# Fitting a minibinder to a methionine-rich Helicobacter protein

A methionine stands out on this periplasmic protein from Helicobacter, surrounded in the modelled complex by side chains from neighboring binder helices. It belongs to a mostly helical site where further methionines and a phenylalanine mix with charged residues.

The target sequence, which may be one domain of the protein: MCTGLLAESNPFESKSDKELIDMAGKVVPNQVPDYKMELYKRTKKMKPEQRKKFYEKVMASADKNTANMTMEDFGKRMEAIHAAMKARIAKMTRAQFKASGLFWDRGPHGPGCPCDHGPHGDHKPPHPHD

The starting design, an 87-residue minibinder: MFSEFEKKRVRRRVSNVVRDYPESYQAAAFDLMERIFSGEIEDPSDEEAKRVIDEVVKEVPEELREKAREFLFRNYKYFLLFLKFGV

Co-folded model of the target and the binder:
């Protein structure tokens, strides 16, 4: 009966920070949007230096876990992730997108990096990029 | 403005992909990568990508240039996606 798109759960919410880092590069492509949203949720609560170190650990783990992929398999993975991201974002309202941290904006900080609009408290709603 | 950490991980990935290719292919691949880091290539159409690739393969010997162009066009998207989503 309840099939609304508003009743979504994130399967990564129960994972520890270590588990999230260790699984980088191994997350099935159609789950990568949920994975990135959980990474964003956790890192937005961190101080900038902690956030930087956390993302560096995630990226290093992803590099380790994908180091032996053939170029063909790597390319197929990247394309599948891209398709999953586009499909997820296409289902979002603008407000949902801004809250998700799935900024498709390929700005200097990439997905999951807070955008600099000046000082903002953690109690404010997410700001859209102009 | 990608961090030095992000640039280093991408450079390492590209190096592993191209190290068994002729030096001229390697140079073209790294030139393309630097254009991605600078933001010259963000979300290019196929036509924009072809134009940039034509520029980076100019230093590839003429007899190899078509093959280099095909290689880079087939793979440039993966470097871009890896930079954006390589988790």
């Amino acid at each position: 009966m309840c099939t609304g798109l508003l009743a979504e759960s994130n399967p990564f919410e129960s994972k520890s920070d270590k588990e999230l880092i260790d699984m980088a590069g191994k997350v099935v492509p159609n789950q990568v949007p949920d994975y990135k949203m959980e990474l964003y949720k956790r890192t937005k609560k961190m101080k900038p230096e902690q956030r930087k170190k956390f993302y560096e650990k995630v990226m290093a783990s992803a590099d380790k876990n994908t180091a032996n992929m053939t170029m063909e398999d790597f390319g197929k993975r990247m394309e599948a992730i891209h398709a999953a991201m586009k499909a997820r974002i296409a289902k979002m309202t603008r407000a949902q997108f801004k809250a998700s941290g799935l900024f498709w904006d390929r700005g200097p900080h990439g997905p999951g990096c807070p955008c600099d609009h000046g000082p903002h408290g953690d109690h404010k709603p997410p700001h859209p990029h102009d | 403005m990608f961090s030095e950490f992000e640039k280093k991980r991408v450079r390492r990935r590209v190096s592993n992909v191209v190290r068994d290719y002729p030096e001229s292919y390697q140079a073209a691949a790294f030139d393309l990568m630097e254009r991605i880091f600078s933001g010259e290539i963000e979300d290019p159409s196929d036509e924009e990508a072809k134009r940039v690739i034509d520029e980076v393969v100019k230093e590839v010997p003429e007899e190899l240039r078509e093959k280099a162009r095909e290689f880079l066009f087939r793979n440039y998207k993966y470097f871009l996606l890896f930079l954006k989503f390589g988790v």

That methionine is the target's Met71, and the binder approaches it with helices 1 and 4. All structures and outcomes here come from comparing computed predictions, and none is measured. A script chooses the mutations and applies them to the working design, meaning the best one so far.

## 1. What happens with F5E+R13K+L81F?

On binder helix 1, Phe5 lies against the target's Glu56 and Met59, while Arg13 hydrogen bonds to target Thr66 and touches Phe74. On helix 4, Leu81 meets target Met78 and His82.

The calculation strongly disfavors the combination and cannot place the binder reliably. A new negative charge beside target Glu56 is one plausible cause, though any of the mutations could contribute.

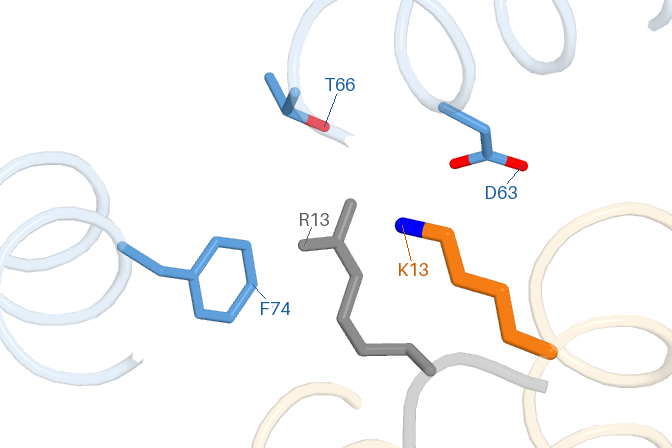
R13K laid onto the earlier pose, with the old side chain gray, the new one orange, and target Asp63, Thr66 and Phe74 blue. The close-ups each come from a single predicted structure, whose polar contacts are dashed; the description keeps to bonds found in a majority of the models.

## 2. How does F85M fare?

The binder's Phe85, on helix 4, rests against target Ile81, Met85 and Trp104.

This single mutation is strongly disfavored, and no clear binding arrangement emerges. Methionine is also hydrophobic, so greasiness alone seems insufficient here. Its flexible chain may fit this spot poorly in the starting pose.

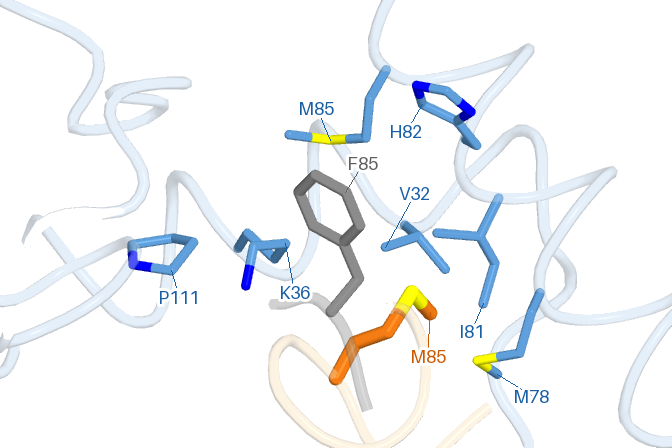
F85M on the earlier pose, near target Ile81, His82 and Met85.

## 3. What comes of R9M+V17H+E42Y?

On binder helix 1, Arg9 touches target Met59 and forms a salt bridge with Asp63, while Val17 contacts target Met71. The binder's loop residue Glu42 has no steady partner.

The design is disfavored by the calculation, and its placement is uncertain. Methionine cannot form the salt bridge, and histidine brings polarity to a hydrophobic contact, so either could be responsible.

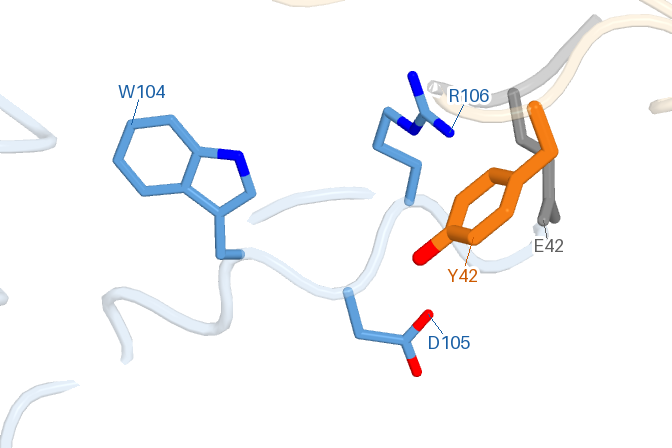
E42Y on the earlier pose, near target Trp104, Asp105 and Arg106.

## 4. What does R9E+R13K+L81F do?

This reverses the charge of binder Arg9, the partner of target Asp63. It also changes binder Arg13, beside target Thr66 and Phe74, and binder Leu81, beside target Met78 and His82.

The calculation disfavors it by a wide margin, leaving no dependable contacts to read. Glutamate probably repels Asp63, but R13K and L81F also appear in design 1 and may share the blame.

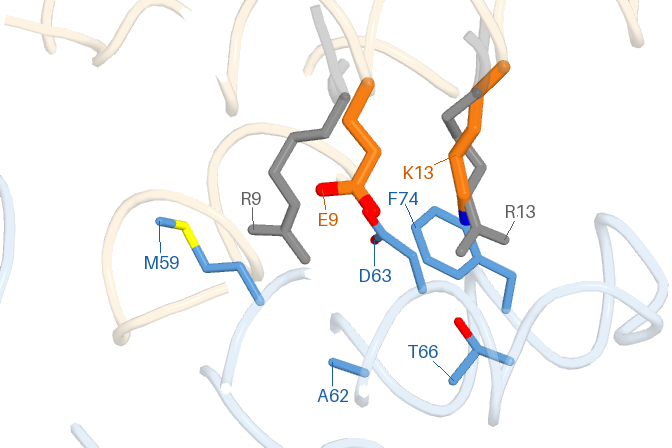
R9E+R13K on the earlier pose, near target Met59, Asp63, Thr66 and Phe74.

## 5. What is the effect of L81Q?

Binder Leu81, lying against target Met78 and His82, becomes a polar residue of similar size.

Glutamine is strongly disfavored, and the complex loses its defined arrangement. The likely reason is that an amide gives up favorable contact with water to enter a spot that suits leucine's branched hydrocarbon.

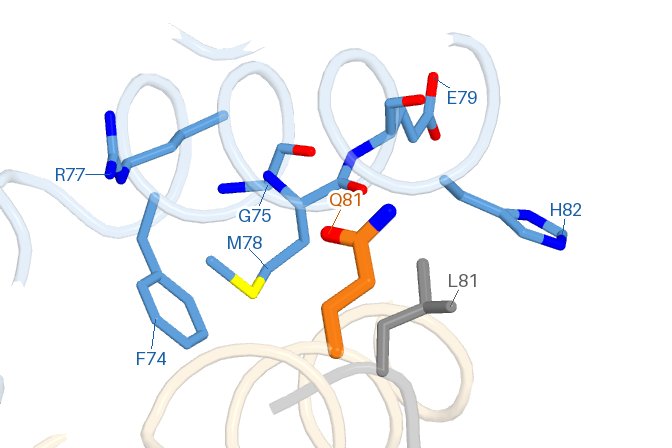
L81Q on the earlier pose, near target Met78, Glu79 and His82.

## 6. Where does M1G lead?

The binder's first residue, Met1, sits in a loop without lasting contact with the target.

The calculation favors glycine, and this becomes the working design. Gly1 makes a hydrogen bond from its backbone to that of target Pro108, while binder Asn75 loosens its contact with target Met71. Having no side chain, glycine may let the terminus bend closer to the target.

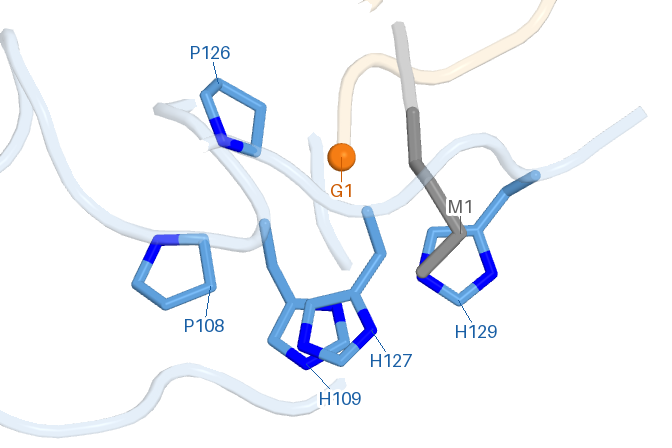
M1G with target Pro108 and His109.

## 7. How does F2Y+D43E+F85D turn out?

In the binder's loops, Phe2 only grazes target Arg106, and Asp43 has no regular contact. Binder Phe85 now lies against target Ile81, Met85 and Asp105.

This set is heavily disfavored by the calculation, with no trustworthy pose. Putting a charge among hydrophobic neighbors could be costly, but the design does not separate that from the loop mutations.

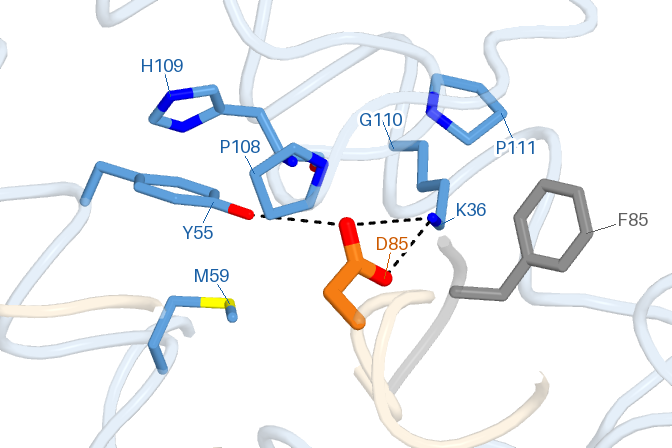
F85D with target Lys36, Tyr55, Met59 and Pro108.

## 8. What about R13K+N75V+F85D?

Binder Arg13 hydrogen bonds to target Thr66 and touches Phe74. On binder helix 4, Asn75 brushes target Met71, and Phe85 meets target Ile81, Met85 and Asp105.

The calculation strongly favors this design, and all three mutations are carried forward. Lys13 keeps the contacts with Thr66 and Phe74 and also bonds to the Thr66 backbone. Val75 settles against Met71, and Asp85 forms a salt bridge with target Lys36 while still touching Ile81. The pose shifts, bringing binder Val17 to target Phe74, binder Tyr21 to target Met71, and binder Gly1 into a backbone hydrogen bond with target Arg106.

Valine plausibly suits methionine better than polar asparagine does, and Lys36 can offset the new charge. No single mutation earns the credit, however. R13K and F85D both appear in disfavored designs, which suggests that their company matters.

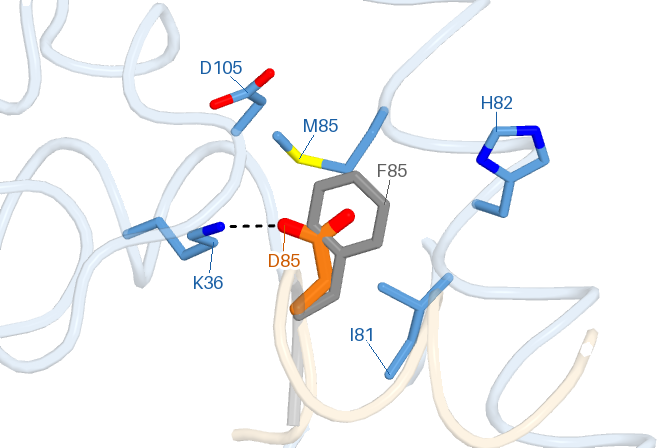
F85D with target Lys36, Ile81, His82 and Met85.

## 9. What follows from R9K+F79Q+L81H?

Binder Arg9 pairs with target Asp63 and touches Met59. On helix 4, Phe79 contacts target Phe74, and Leu81 meets target Met78, Glu79 and His82.

The result is strongly disfavored, and the binder has no settled position. Two hydrophobic side chains turn polar, which probably harms packing. Lysine keeps the positive charge but may not reproduce arginine's reach.

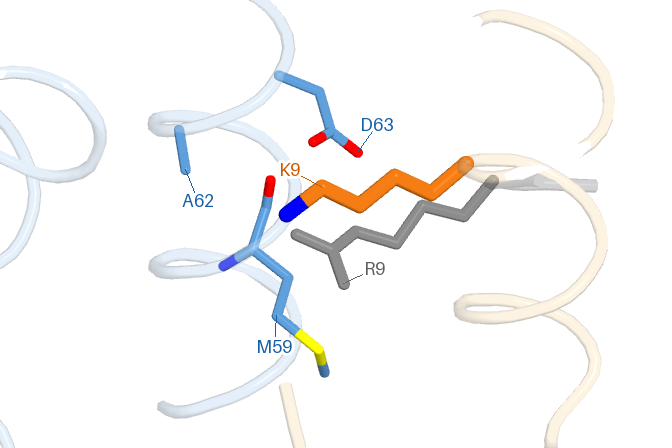
R9K on the earlier pose, near target Met59, Ala62 and Asp63.

## 10. How does F2Y+V14A+R74K compare?

The binder's Phe2 now rests on target Arg106. Val14, on helix 1, has no stable target contact, and Arg74, on helix 4, only skims target Met71.

Favored by the calculation, this becomes the working design. Tyr2 still rests on Arg106, Ala14 stays out of contact, and Lys74 remains marginal. These essentially unchanged contacts do not explain the gain.

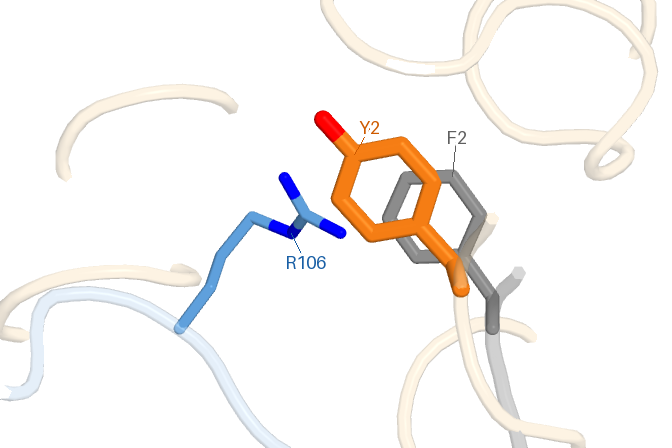
F2Y with target Arg106.

## 11. What does R19T+L81M+K84M bring?

Arg19, on binder helix 1, lightly touches target Ala67 and Asn68. On helix 4, Leu81 lies against target Met78, Glu79 and His82, while Lys84 contacts target Asp105 and makes a backbone hydrogen bond with Lys36.

The calculation strongly disfavors the trio and finds no convincing pose. Losing a positive charge near Asp105 may hurt, and methionine may lack the shape that suits binder position 81.

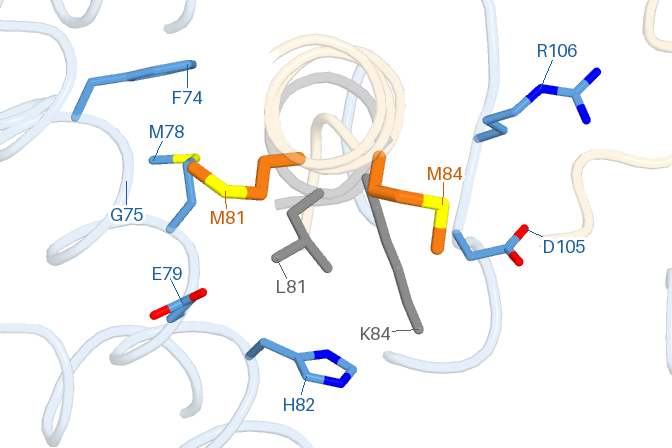
L81M+K84M on the earlier pose, near target Met78, Glu79, His82 and Asp105.

## 12. What happens with Y78R?

The binder's Tyr78, on helix 4, spreads across target Met71, Phe74, Gly75 and Glu79.

Arginine is disfavored by a large margin, and the binder's placement becomes unclear. Although it could in principle pair with Glu79, it probably cannot replace a broad aromatic ring on this mostly nonpolar surface.

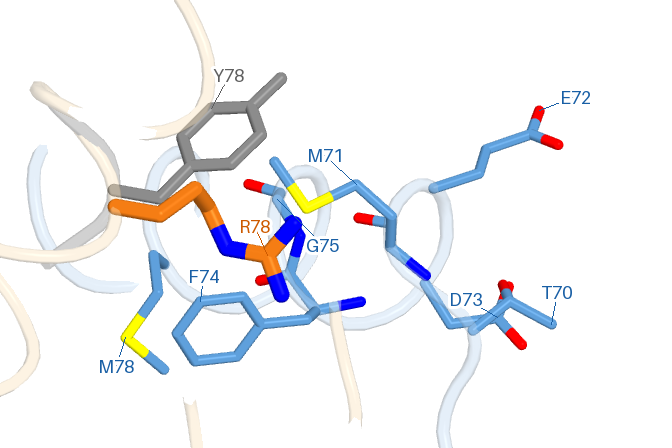
Y78R on the earlier pose, near target Met71, Phe74 and Gly75.

## 13. How does I36V+D43E+D85Y fare?

Neither Ile36, on binder helix 2, nor the loop residue Asp43 contacts the target steadily. Binder Asp85 pairs with target Lys36 and touches Ile81 and Met85.

The calculation has no real preference, so the working design stays. Tyr85 lies against target Ile81, His82 and Met85 and hydrogen bonds to His82, while binder Val17 gains contact with target Thr70. The salt bridge disappears, as does binder Lys84's backbone bond to Lys36, so gains and losses may cancel.

Every mutation from design 7 has now appeared in a favored or neutral design, a warning against judging mutations by their group.

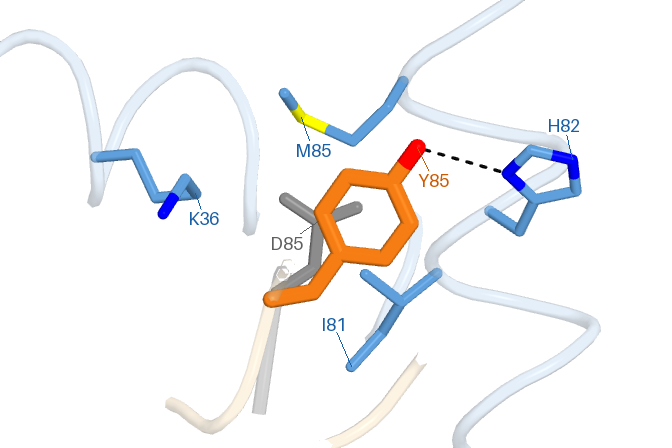
D85Y with target Lys36, Ile81, His82 and Met85.

## 14. What comes of G1D+Y2E+R9Y?

The binder's Gly1 and Tyr2 both engage target Arg106, through a backbone hydrogen bond and packing respectively. Binder Arg9 touches target Met59 and pairs with Asp63.

The calculation heavily disfavors this design and yields no reliable complex. Any attraction between the new acids and Arg106 may be outweighed by losing glycine's flexibility, the ring at position 2 or the Asp63 salt bridge.

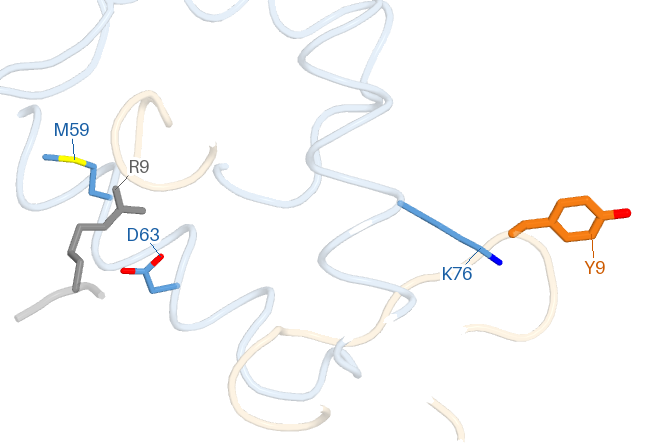
R9Y on the earlier pose, near target Met59, Asp63 and Lys76.

## 15. What is the effect of R9H+L81H+D85L?

Binder Arg9 and Asp85 form salt bridges with target Asp63 and Lys36, respectively. Binder Leu81 sits against target Met78, Glu79 and His82.

This combination is strongly disfavored, with the pose left unresolved. It probably gives up both salt bridges while placing a polar ring where leucine fits, though the costs cannot be separated.

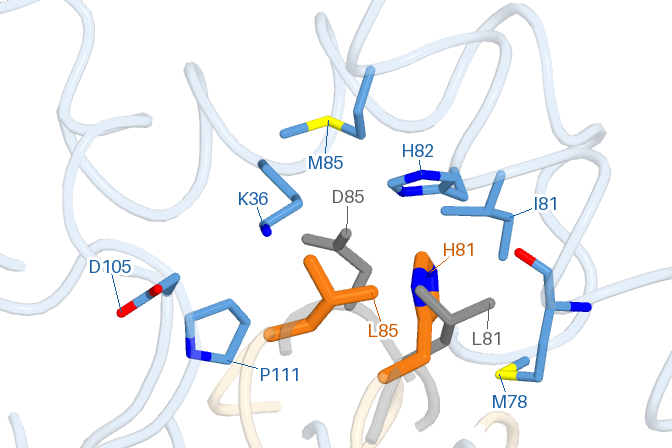
L81H+D85L on the earlier pose, near target Lys36, Met78, Ile81 and His82.

## 16. Where does F5M+E42I+F82V lead?

Binder Phe5 covers target Glu56 and Met59, and the binder's Glu42 just reaches target Arg106. Phe82, on helix 4, contacts target Asp63, Phe74 and Met78.

The calculation strongly disfavors these mutations and gives no firm placement. Removing both aromatic rings likely leaves gaps, especially where the much shorter valine replaces Phe82.

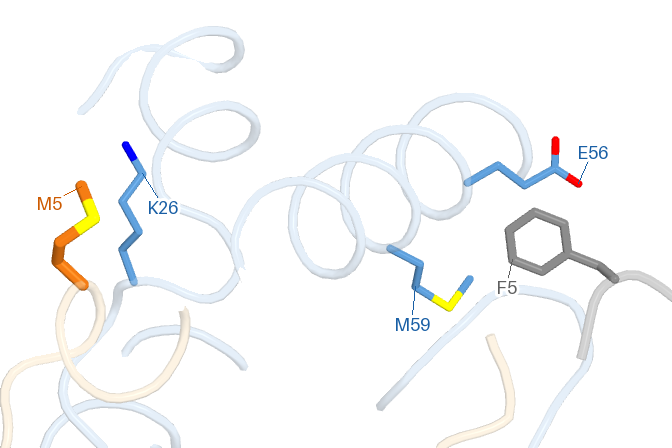
F5M on the earlier pose, near target Lys26, Glu56 and Met59.

## 17. What does R9Y+Y21M+V87N do?

Binder Arg9 meets target Met59 and Asp63. In the binder's loops, Tyr21 touches target Met71, and Val87 nestles against target Tyr35, Lys36 and Val58.

The design is strongly disfavored by the calculation, and its contacts cannot be assigned with confidence. Loss of the Asp63 salt bridge is again a suspect, along with a polar amide in valine's place.

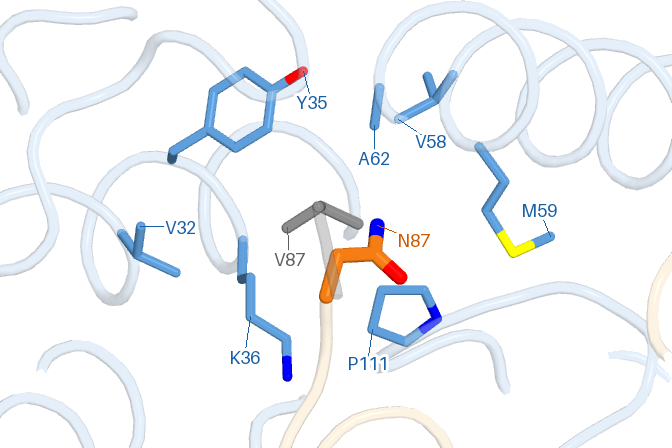
V87N on the earlier pose, near target Tyr35, Lys36 and Val58.

## What does this target want from a binder?

The best overall is design 10, which carries M1G+F2Y+R13K+V14A+R74K+N75V+F85D. The calculation strongly favors it over the start, and its interface is predicted with confidence.

Its sequence: GYSEFEKKRVRRKASNVVRDYPESYQAAAFDLMERIFSGEIEDPSDEEAKRVIDEVVKEVPEELREKAREFLFKVYKYFLLFLKDGV

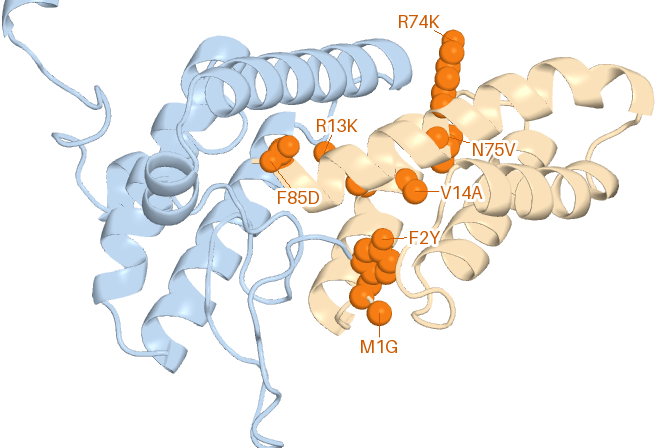
The final complex, with the target pale blue, the binder pale orange and side chains that differ from the start as orange spheres.

The predictions favor a hydrophobic center over the target's Met71, Phe74 and Met78. The binder supplies it through Val75, Tyr78, Phe79, Leu81 and Phe82 on helix 4, helped by Val17 and Tyr21. The clearest evidence is for a ring at 78 and leucine at 81, where single charged or polar replacements are strongly disfavored. Binder Phe5 and Val87 extend the packing to target Met59 and Tyr35, respectively.

Around that center, the predictions favor matched polar partners: binder Arg9 with target Asp63, and binder Lys13 with target Thr66. Every design that replaces Arg9 is disfavored, though none changes it alone. At the binder's N-terminus, glycine is favored, followed by an aromatic residue against target Arg106. Binder position 85 appears to depend on context: in the later designs, aspartate pairing with target Lys36 and tyrosine bonding to target His82 fare about equally.

The predictions argue against adding polarity to the hydrophobic center, shrinking its rings, or giving up the arginine opposite Asp63. They also give no support to methionine as an all-purpose hydrophobic replacement, even on a target so rich in it.